# Designing a nanobody against a Streptomyces nuclear transport factor 2 family protein

The target was a nuclear transport factor 2 family protein from Streptomyces: MLLSGTALGFPSESKTAGVGVVPAATGAPSAPSPSPDTEGAAQTPEEQRNSAAVREAFQRWEGGGSFYDILTDDAVWTITGSSPIAGTYTSRQQFLDEAIEPLSERLSVFVKPTVRGLWVDGDTVFAQWDGHGVAKDGQPYDNTYSWILHMKDGRVTSAVAFFESSVVTDLWERVPGSN

The starting binder was this nanobody (both chains are numbered sequentially, without an antibody scheme): EVQLQASGGGLVQAGGSLRLSCAASGRTSSIYAMAWFRQAPGKEREFVTAISRSGRSTSYTDSVKGRFTISRDNAKNTVYLEMNSLKPEDTAVYYCATREGYGPLDPSLLDEANYWGQGTQVTVSS

This is the structural model for those sequences.
């Protein structure tokens, strides 16, 4: 398929990249302060609650707990791509049993998240994050994630998850599961 | 919060058998691995066995392999420990524990478990 070849050939020159690009940039910036969450300044109360709920779920995970407690029992989770765990799971239990536990069985240190960004629009929260763990064969597990989370009453009712499929496929080929 | 209730302990002669149960209640959706630890008088609490959320994976300390079997019934939110060929050195208070997230099924659960039961006494006479 050659259609995407033309997309690959995007002109490197932005049509106006050099024009008006010289803002009053000052000298070398100090280490960037944590960016304020500009979404918080313009967000509705619903958006503030959704963003806070997801942020708290990531914080719980970072502390050794589970992100997935935020899911409703009947949550629908879709993993895209071609990895062995790609597909649609139609309950929290199915998702944990059929996707997350098989991943966990291959790791000696389970995935710890580092959140890169979190955005909200109405009842939809977007999370970009990096995951780090250690496989049972001693090799690192490093992946990058984009999650689209649909919220209701502070819980996730559905999600679409993107990550690097080849990293998970490689893990499956190197490390057997229990089952 | 999750509450854990361990039961089934007692006095048994060496070579005998016991079955321990640990029933969970409360926010049971946050229960992942479940584990048994034991503590003999004057000793530190030690890892005995653990089972994964689905029940698919298990782990045992060496001294109990082949004699103890962990299982779980997720419909009842209960984990079991079948103890056979009991020895006097198995005498201890047995504690069940669980954690809220994924992690290895090994002694590190001592520090990682979020909820603990009150324990049940097992005494094995010679």
């Amino acid at each position: 398929m050659l259609l995407s070849g033309t997309a690959l050939g995007f002109p490197s020159e932005s049509k106006t990249a050099g024009v008006g690009v010289v803002p009053a940039a000052t000298g070398a910036p100090s280490a960037p302060s944590p960016s304020p969450d500009t979404e918080g300044a313009a967000q509705t109360p619903e958006e503030q609650r959704n963003s806070a709920a997801v942020r708290e779920a990531f914080q719980r995970w970072e502390g050794g707990g589970s992100f997935y407690d935020i899911l409703t029992d009947d949550a629908v989770w879709t993993i895209t791509g071609s990895s062995p765990i790609a597909g649609t799971y139609t309950s929290r239990q199915q998702f944990l049993d059929e996707a997350i536990e098989p991943l966990s069985e291959r790791l000696s240190v389970f995935v710890k998240p580092t959140v890169r960004g979190l955005w909200v629009d109405g009842d939809t929260v977007f999370a970009q994050w990096d995951g780090h763990g250690v496989a049972k064969d001693g090799q690192p597990y490093d992946n990058t994630y984009s999650w689209i989370l649909h919220m209701k009453d502070g819980r996730v009712t559905s999600a679409v998850a993107f990550f690097e499929s080849s990293v998970v496929t490689d893990l499956w080929e190197r490390v057997p599961g229990s089952n | 919060e999750v509450q854990l209730q361990a039961s089934g302990g007692g006095l048994v002669q060496a070579g005998g058998s016991l079955r321990l149960s640990c029933a969970a209640s409360g926010r049971t959706s946050s229960i992942y691995a479940m584990a048994w630890f034991r503590q003999a008088p004057g000793k530190e609490r030690e890892f005995v066995t653990a089972i994964s959320r689905s029940g698919r994976s298990t782990s045992y300390t060496d001294s109990v392999k082949g004699r103890f079997t962990i299982s779980r019934d997720n419909a009842k939110n209960t984990v079991y420990l079948e103890m056979n060929s009991l020895k006097p050195e198995d005498t201890a208070v047995y504690y069940c524990a669980t954690r809220e997230g994924y992690g290895p099924l090994d002694p590190s659960l001592l520090d990682e478990a979020n909820y603990w039961g009150q324990g049940t006494q097992v005494t094995v006479s010679s």

Every structure and every effect on binding described here was predicted by computer, and none was measured.

## CDR3 and CDR2 beside the target's helical surface

The first design carried Y102L, and predicted affinity decreased sharply. The binder's Tyr102, in CDR3, had rested against the target's Ile100, Glu101, Ser104 and Phe110. With leucine there, the complex could not be modelled reliably. Leucine is hydrophobic but shorter and branched, so this patch may need the broad, flat face of an aromatic ring.

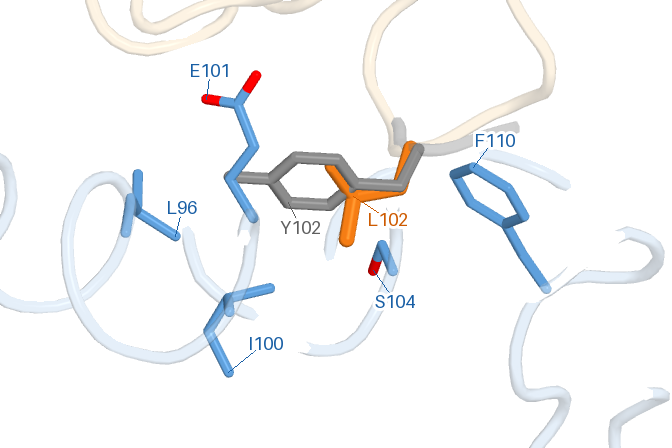
Y102L beside target Leu96, Ile100, Glu101, Ser104 and Phe110, with the old side chain gray, the new one orange and target residues blue. These views use one predicted model apiece and draw its polar contacts as dashes; the text counts only contacts that most of the models share.

R53F, in CDR2, was predicted to bind worse than the starting design. The binder's Arg53 had formed a salt bridge with target Asp97 and leaned on Leu96, though it also sat near the like-charged Arg92. Phenylalanine gave all this up and lay against target Gln93, while the binder's Tyr32 lost its hold on target Ser66 and Leu96. The salt bridge and packing were probably worth more than relief from the nearby positive charge.

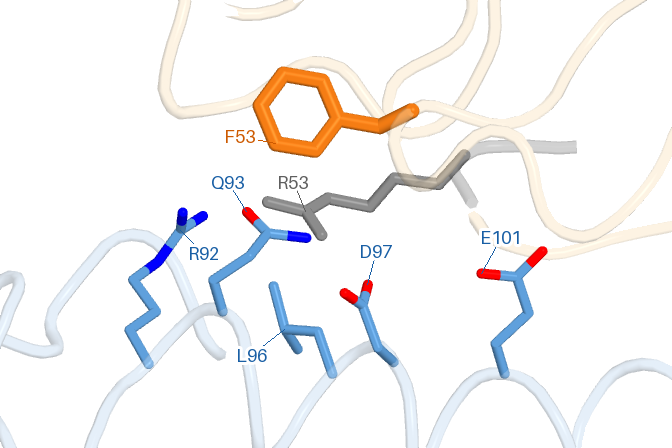
R53F with target Arg92, Gln93, Leu96, Asp97 and Glu101.

With Y102F, predicted affinity increased. Phenylalanine kept the tyrosine's contacts with target Ile100, Glu101, Ser104 and Phe110 and added Leu96, and the binder's Arg56 came to rest against target Glu101. Set beside the leucine result, this suggested that the ring mattered, and that shedding the polar hydroxyl helped it settle among hydrophobic neighbours. This design became the current lead.

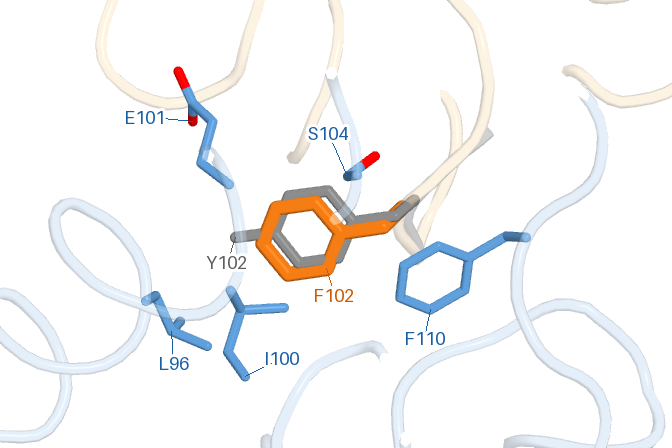
Y102F among target Leu96, Ile100, Glu101, Ser104 and Phe110.

## The rim of the interface

Adding P104A to the current lead decreased predicted affinity. The binder's Pro104, in CDR3, only grazed target Ser108, and alanine did the same, so the contacts offered no explanation. Proline restricts the backbone, and it may have helped shape the loop that presents Phe102. Proline stayed.

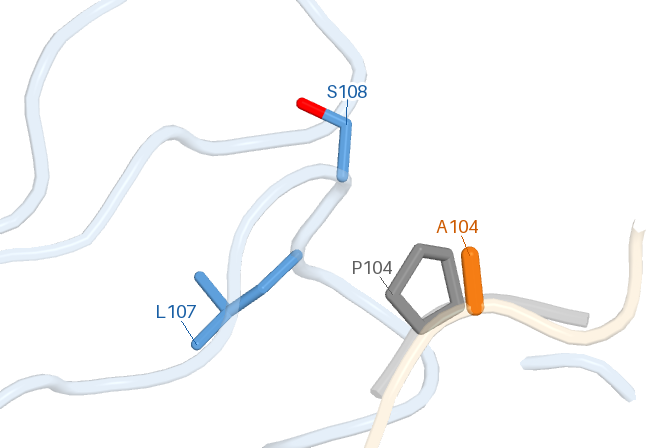
P104A near target Leu107 and Ser108.

The design with S57Q was predicted to bind worse than the current lead. In CDR2, the binder's Ser57 had hydrogen-bonded to target Glu105 and Ser178. Glutamine still bonded to Ser178, but it lay against Glu105 and bonded to that residue's backbone. A longer, more flexible side chain may have cost more to hold in place when serine could already reach both partners.

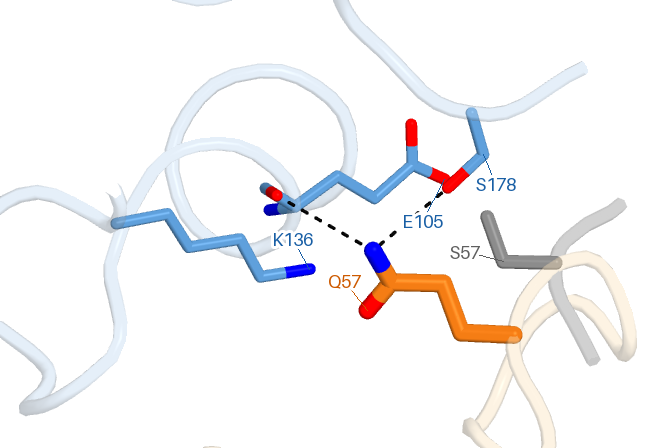
S57Q with target Glu105, Lys136 and Ser178.

S29D, in CDR1, increased predicted affinity. Serine in the current lead made only glancing contact with target Asp69 and Arg92, and so did the aspartate, so no new bond accounted for the gain. A negative charge near the positive Arg92 could have helped, since electrostatic attraction acts beyond direct contact. The current lead now carried S29D+Y102F.

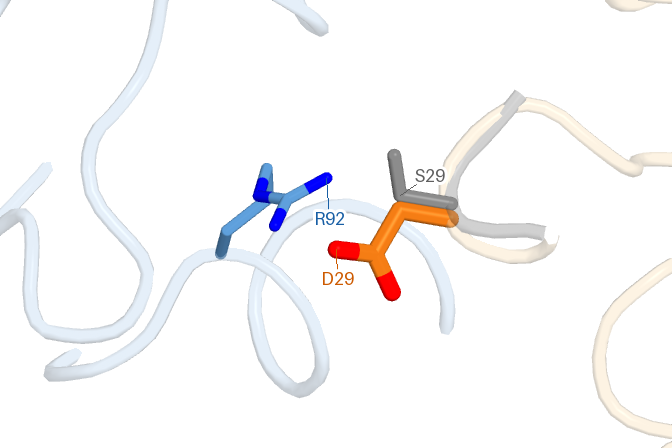
S29D beside target Arg92.

## The length of CDR3 and its neighbouring loops

Predicted affinity decreased steeply with D111S. Neither aspartate nor serine at this CDR3 position made lasting contact with the target. Elsewhere, the binder's Arg99 lost its hydrogen bond to the backbone of target Gly64, and Arg56 lost its backbone bond to target Asn179. New contacts appeared from binder Asp29 to target Arg92 and from binder Arg56 to target Ser178. The effect was presumably indirect, perhaps a shift in how the loop sat in this particular sequence.

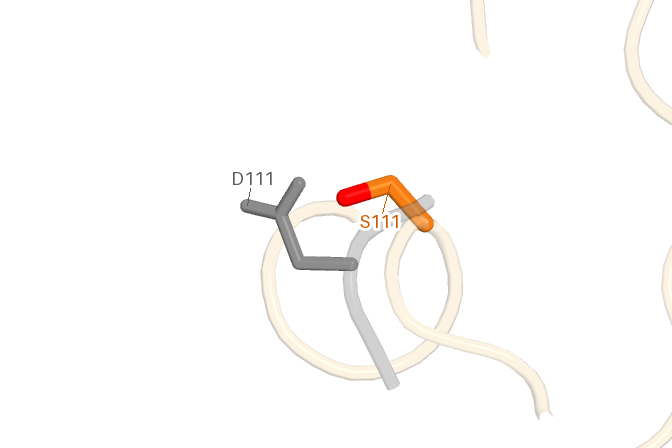
D111S, with the old binder laid onto the new pose and no target residue close enough to draw.

A design combining R27L+R56T+G101F+G103N was predicted to bind far worse than the current lead, and it yielded no dependable arrangement of the complex. In CDR2, the binder's Arg56 had made a salt bridge with target Glu105, which threonine cannot form. Arg27 in CDR1 had only brushed target Asp69. The binder's glycines on either side of Phe102 had lightly met the target, Gly101 at the Gly64 to Ser66 loop and Gly103 at Ser104 and Phe110. Lost charge pairing or a crowded CDR3 could each have contributed, but no single substitution could be blamed.

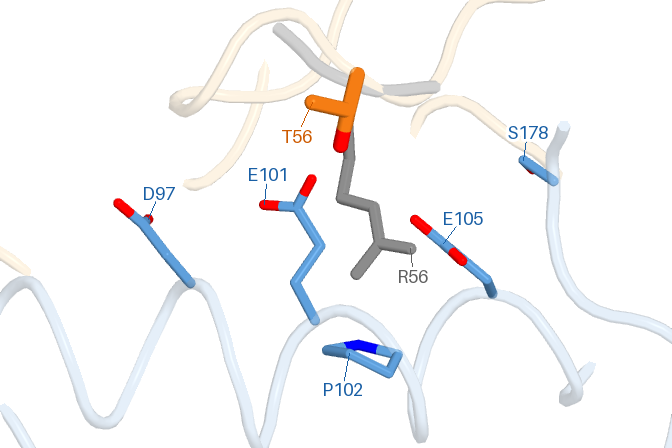
R56T, with the variant laid onto the earlier design's pose, near target Asp97, Glu101, Pro102, Glu105 and Ser178.

G101H on its own brought a large decrease in predicted affinity. Where the binder's glycine had hardly reached the target loop, histidine pressed against target Gly64 and Gly65 and hydrogen-bonded to the Gly64 backbone. The binder's Arg99 lost its own bond to that backbone. The added contact evidently did not pay, possibly because a rigid ring fitted awkwardly in this spot.

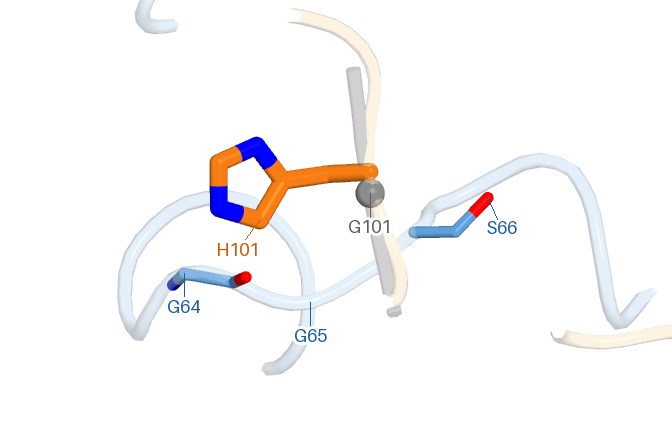
G101H against target Gly64, Gly65 and Ser66.

The N114D design was also predicted to bind much worse. This CDR3 position had no consistent contact with the target before or after, and the only interaction lost was the backbone bond from binder Arg56 to target Asn179. That explained little. The extra negative charge may have disturbed the loop or been unwelcome near a largely acidic target surface.

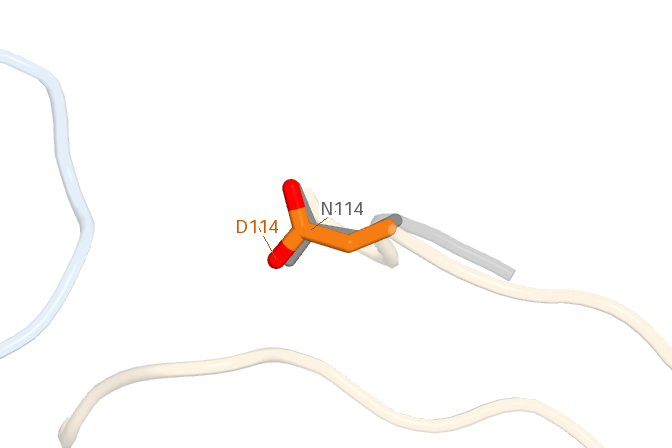
N114D, with no target residue close enough to draw.

With Y32H, in CDR1, predicted affinity decreased greatly. The binder's Tyr32 had hydrogen-bonded to target Ser66 and Asp69 while lying against Ser66 and Leu96. Histidine scarcely reached any of them, and the bond from binder Arg99 to target Gly64 disappeared too. Tyrosine's length and hydroxyl seemed to let it join a hydrophobic contact to polar ones in a way the smaller ring could not.

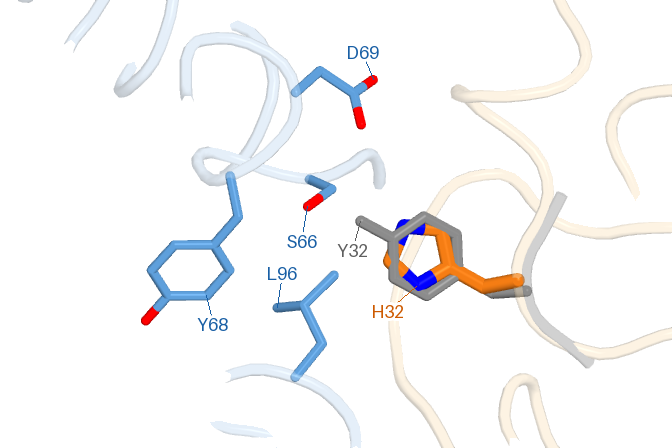
Y32H with target Ser66, Tyr68, Asp69 and Leu96.

The next design carried E100N+G101N+P107S+D111S, all in CDR3, and was predicted to bind better than the current lead. The binder's new Asn101 hydrogen-bonded to the backbone of target Gly65 and nestled against Gly65 and Ser66, as suits a compact amide beside exposed backbone. Binder Asn100 skimmed the same loop much as glutamate had, but no longer brought a negative charge near target Asp69. Binder positions 107 and 111 stayed clear of the target.

The gain came even though binder Tyr32, Arg56 and Arg99 lost their bonds to target Asp69, Asn179 and Gly64, respectively, so those bonds were not essential. It also came with D111S, which had been very unfavorable alone and whose effect apparently depended on the rest of the loop. No one substitution could take the credit, and the whole set joined S29D+Y102F in the current lead.

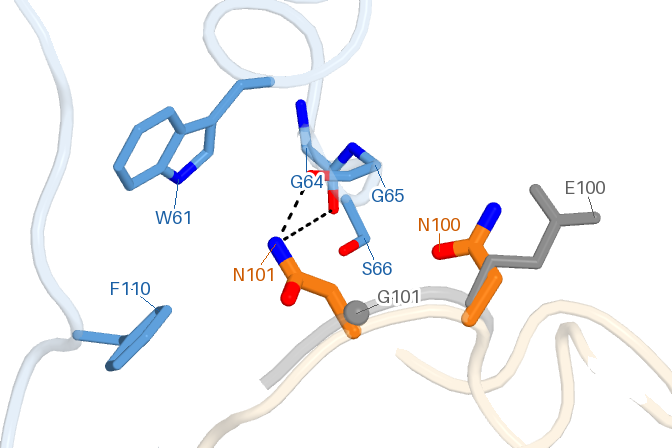
G101N and E100N near target Trp61, Gly64, Gly65, Ser66 and Phe110.

## CDR1 and the region around Phe102

S30R left predicted affinity essentially unchanged. The binder's Ser30, in CDR1, had been just within reach of target Asp69, and arginine formed a salt bridge with it. However, the binder's Asp29 lost the salt bridge to target Arg92 that it made in the current lead. One charge pair appeared to have been traded for another, and serine was kept.

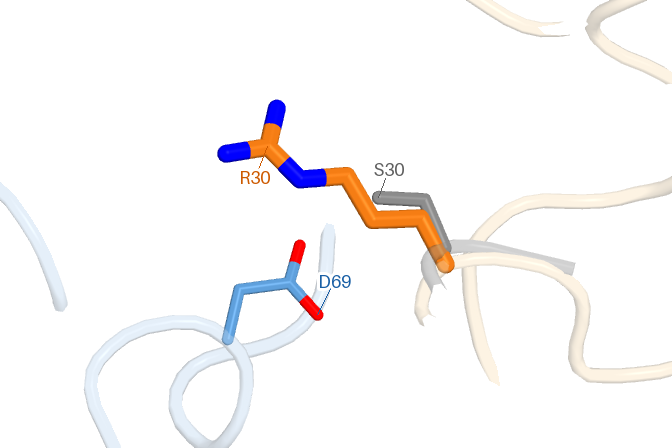
S30R beside target Asp69.

For D29G+Y32E+S54T+F102L, predicted affinity decreased drastically, and no trustworthy model of the complex emerged. Glycine removed the charge that binder Asp29 had paired with target Arg92. Glutamate replaced the binder's Tyr32 ring, which had lain on target Ser66 and Leu96. Threonine added a branch at binder Ser54, which had sat against target Asp97 and hydrogen-bonded to Glu101, and leucine took away the binder's Phe102 ring. The result agreed with the earlier losses from Y102L and Y32H, but the individual effects could not be separated.

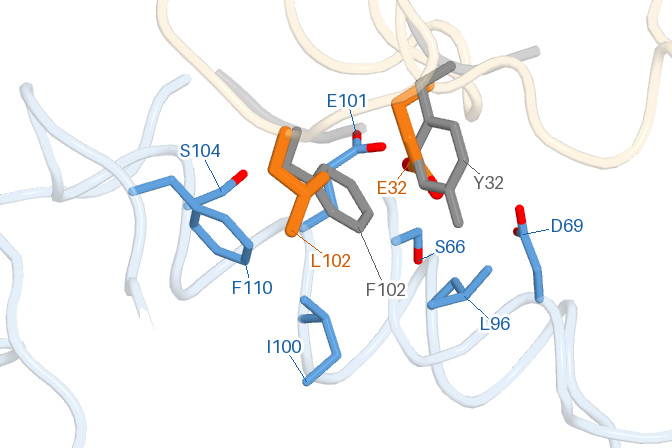
F102L and Y32E, with the variant laid onto the earlier design's pose, near target Ser66, Asp69, Leu96, Ile100, Glu101, Ser104 and Phe110.

A design with P104Y was predicted to bind far worse than the current lead. The binder's Pro104 by now rested on target Ser108. Tyrosine kept that contact and added a hydrogen bond to the Ser108 backbone, so the contacts did not account for the loss. Since both a small and a large replacement had fared worse, proline's constraint on the loop was the likelier explanation.

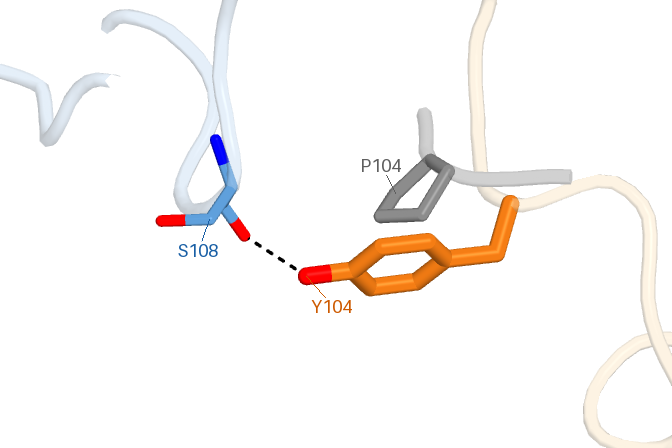
P104Y against target Ser108.

## What this target wants from a binder

The best design overall carried S29D+E100N+G101N+Y102F+P107S+D111S and was predicted to bind far better than the starting nanobody: EVQLQASGGGLVQAGGSLRLSCAASGRTDSIYAMAWFRQAPGKEREFVTAISRSGRSTSYTDSVKGRFTISRDNAKNTVYLEMNSLKPEDTAVYYCATRNNFGPLDSSLLSEANYWGQGTQVTVSS

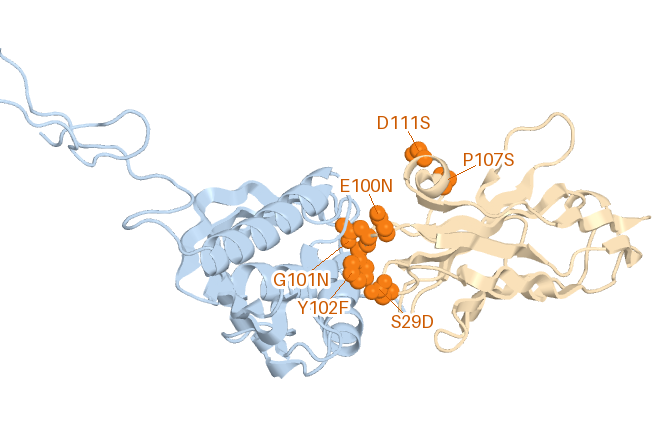
The whole final complex, with the target pale blue, the binder pale orange and side chains that differ from the start shown as orange spheres.

The predictions favored an interface built around aromatic rings at binder positions 102 and 32. Phenylalanine at 102 covered target Leu96, Ile100, Glu101, Ser104 and Phe110, while tyrosine at 32 lay on target Leu96 and hydrogen-bonded to Ser66.

Around these rings, the modelled interface matched charge with opposite charge: binder Asp29 with target Arg92, binder Arg53 with target Asp97, and binder Arg56 with target Glu105. Small hydroxyl side chains filled out CDR2, with binder Ser52 and Ser54 bonding to target Glu101 and binder Ser57 to target Glu105. In CDR3, the predictions favored proline at 104 and, as part of a set with Asn100, Ser107 and Ser111, asparagine at 101 against the target's Gly65 and Ser66.

The predictions argued against leucine at binder position 102, histidine at 32 or 101, phenylalanine at 53, glutamine at 57 and replacing Pro104. They also argued against D111S alone and N114D, even though neither position held steady contact with the target. A new hydrogen bond or salt bridge was no guarantee of better predicted binding, and CDR3 substitutions were best judged in the context of the whole loop.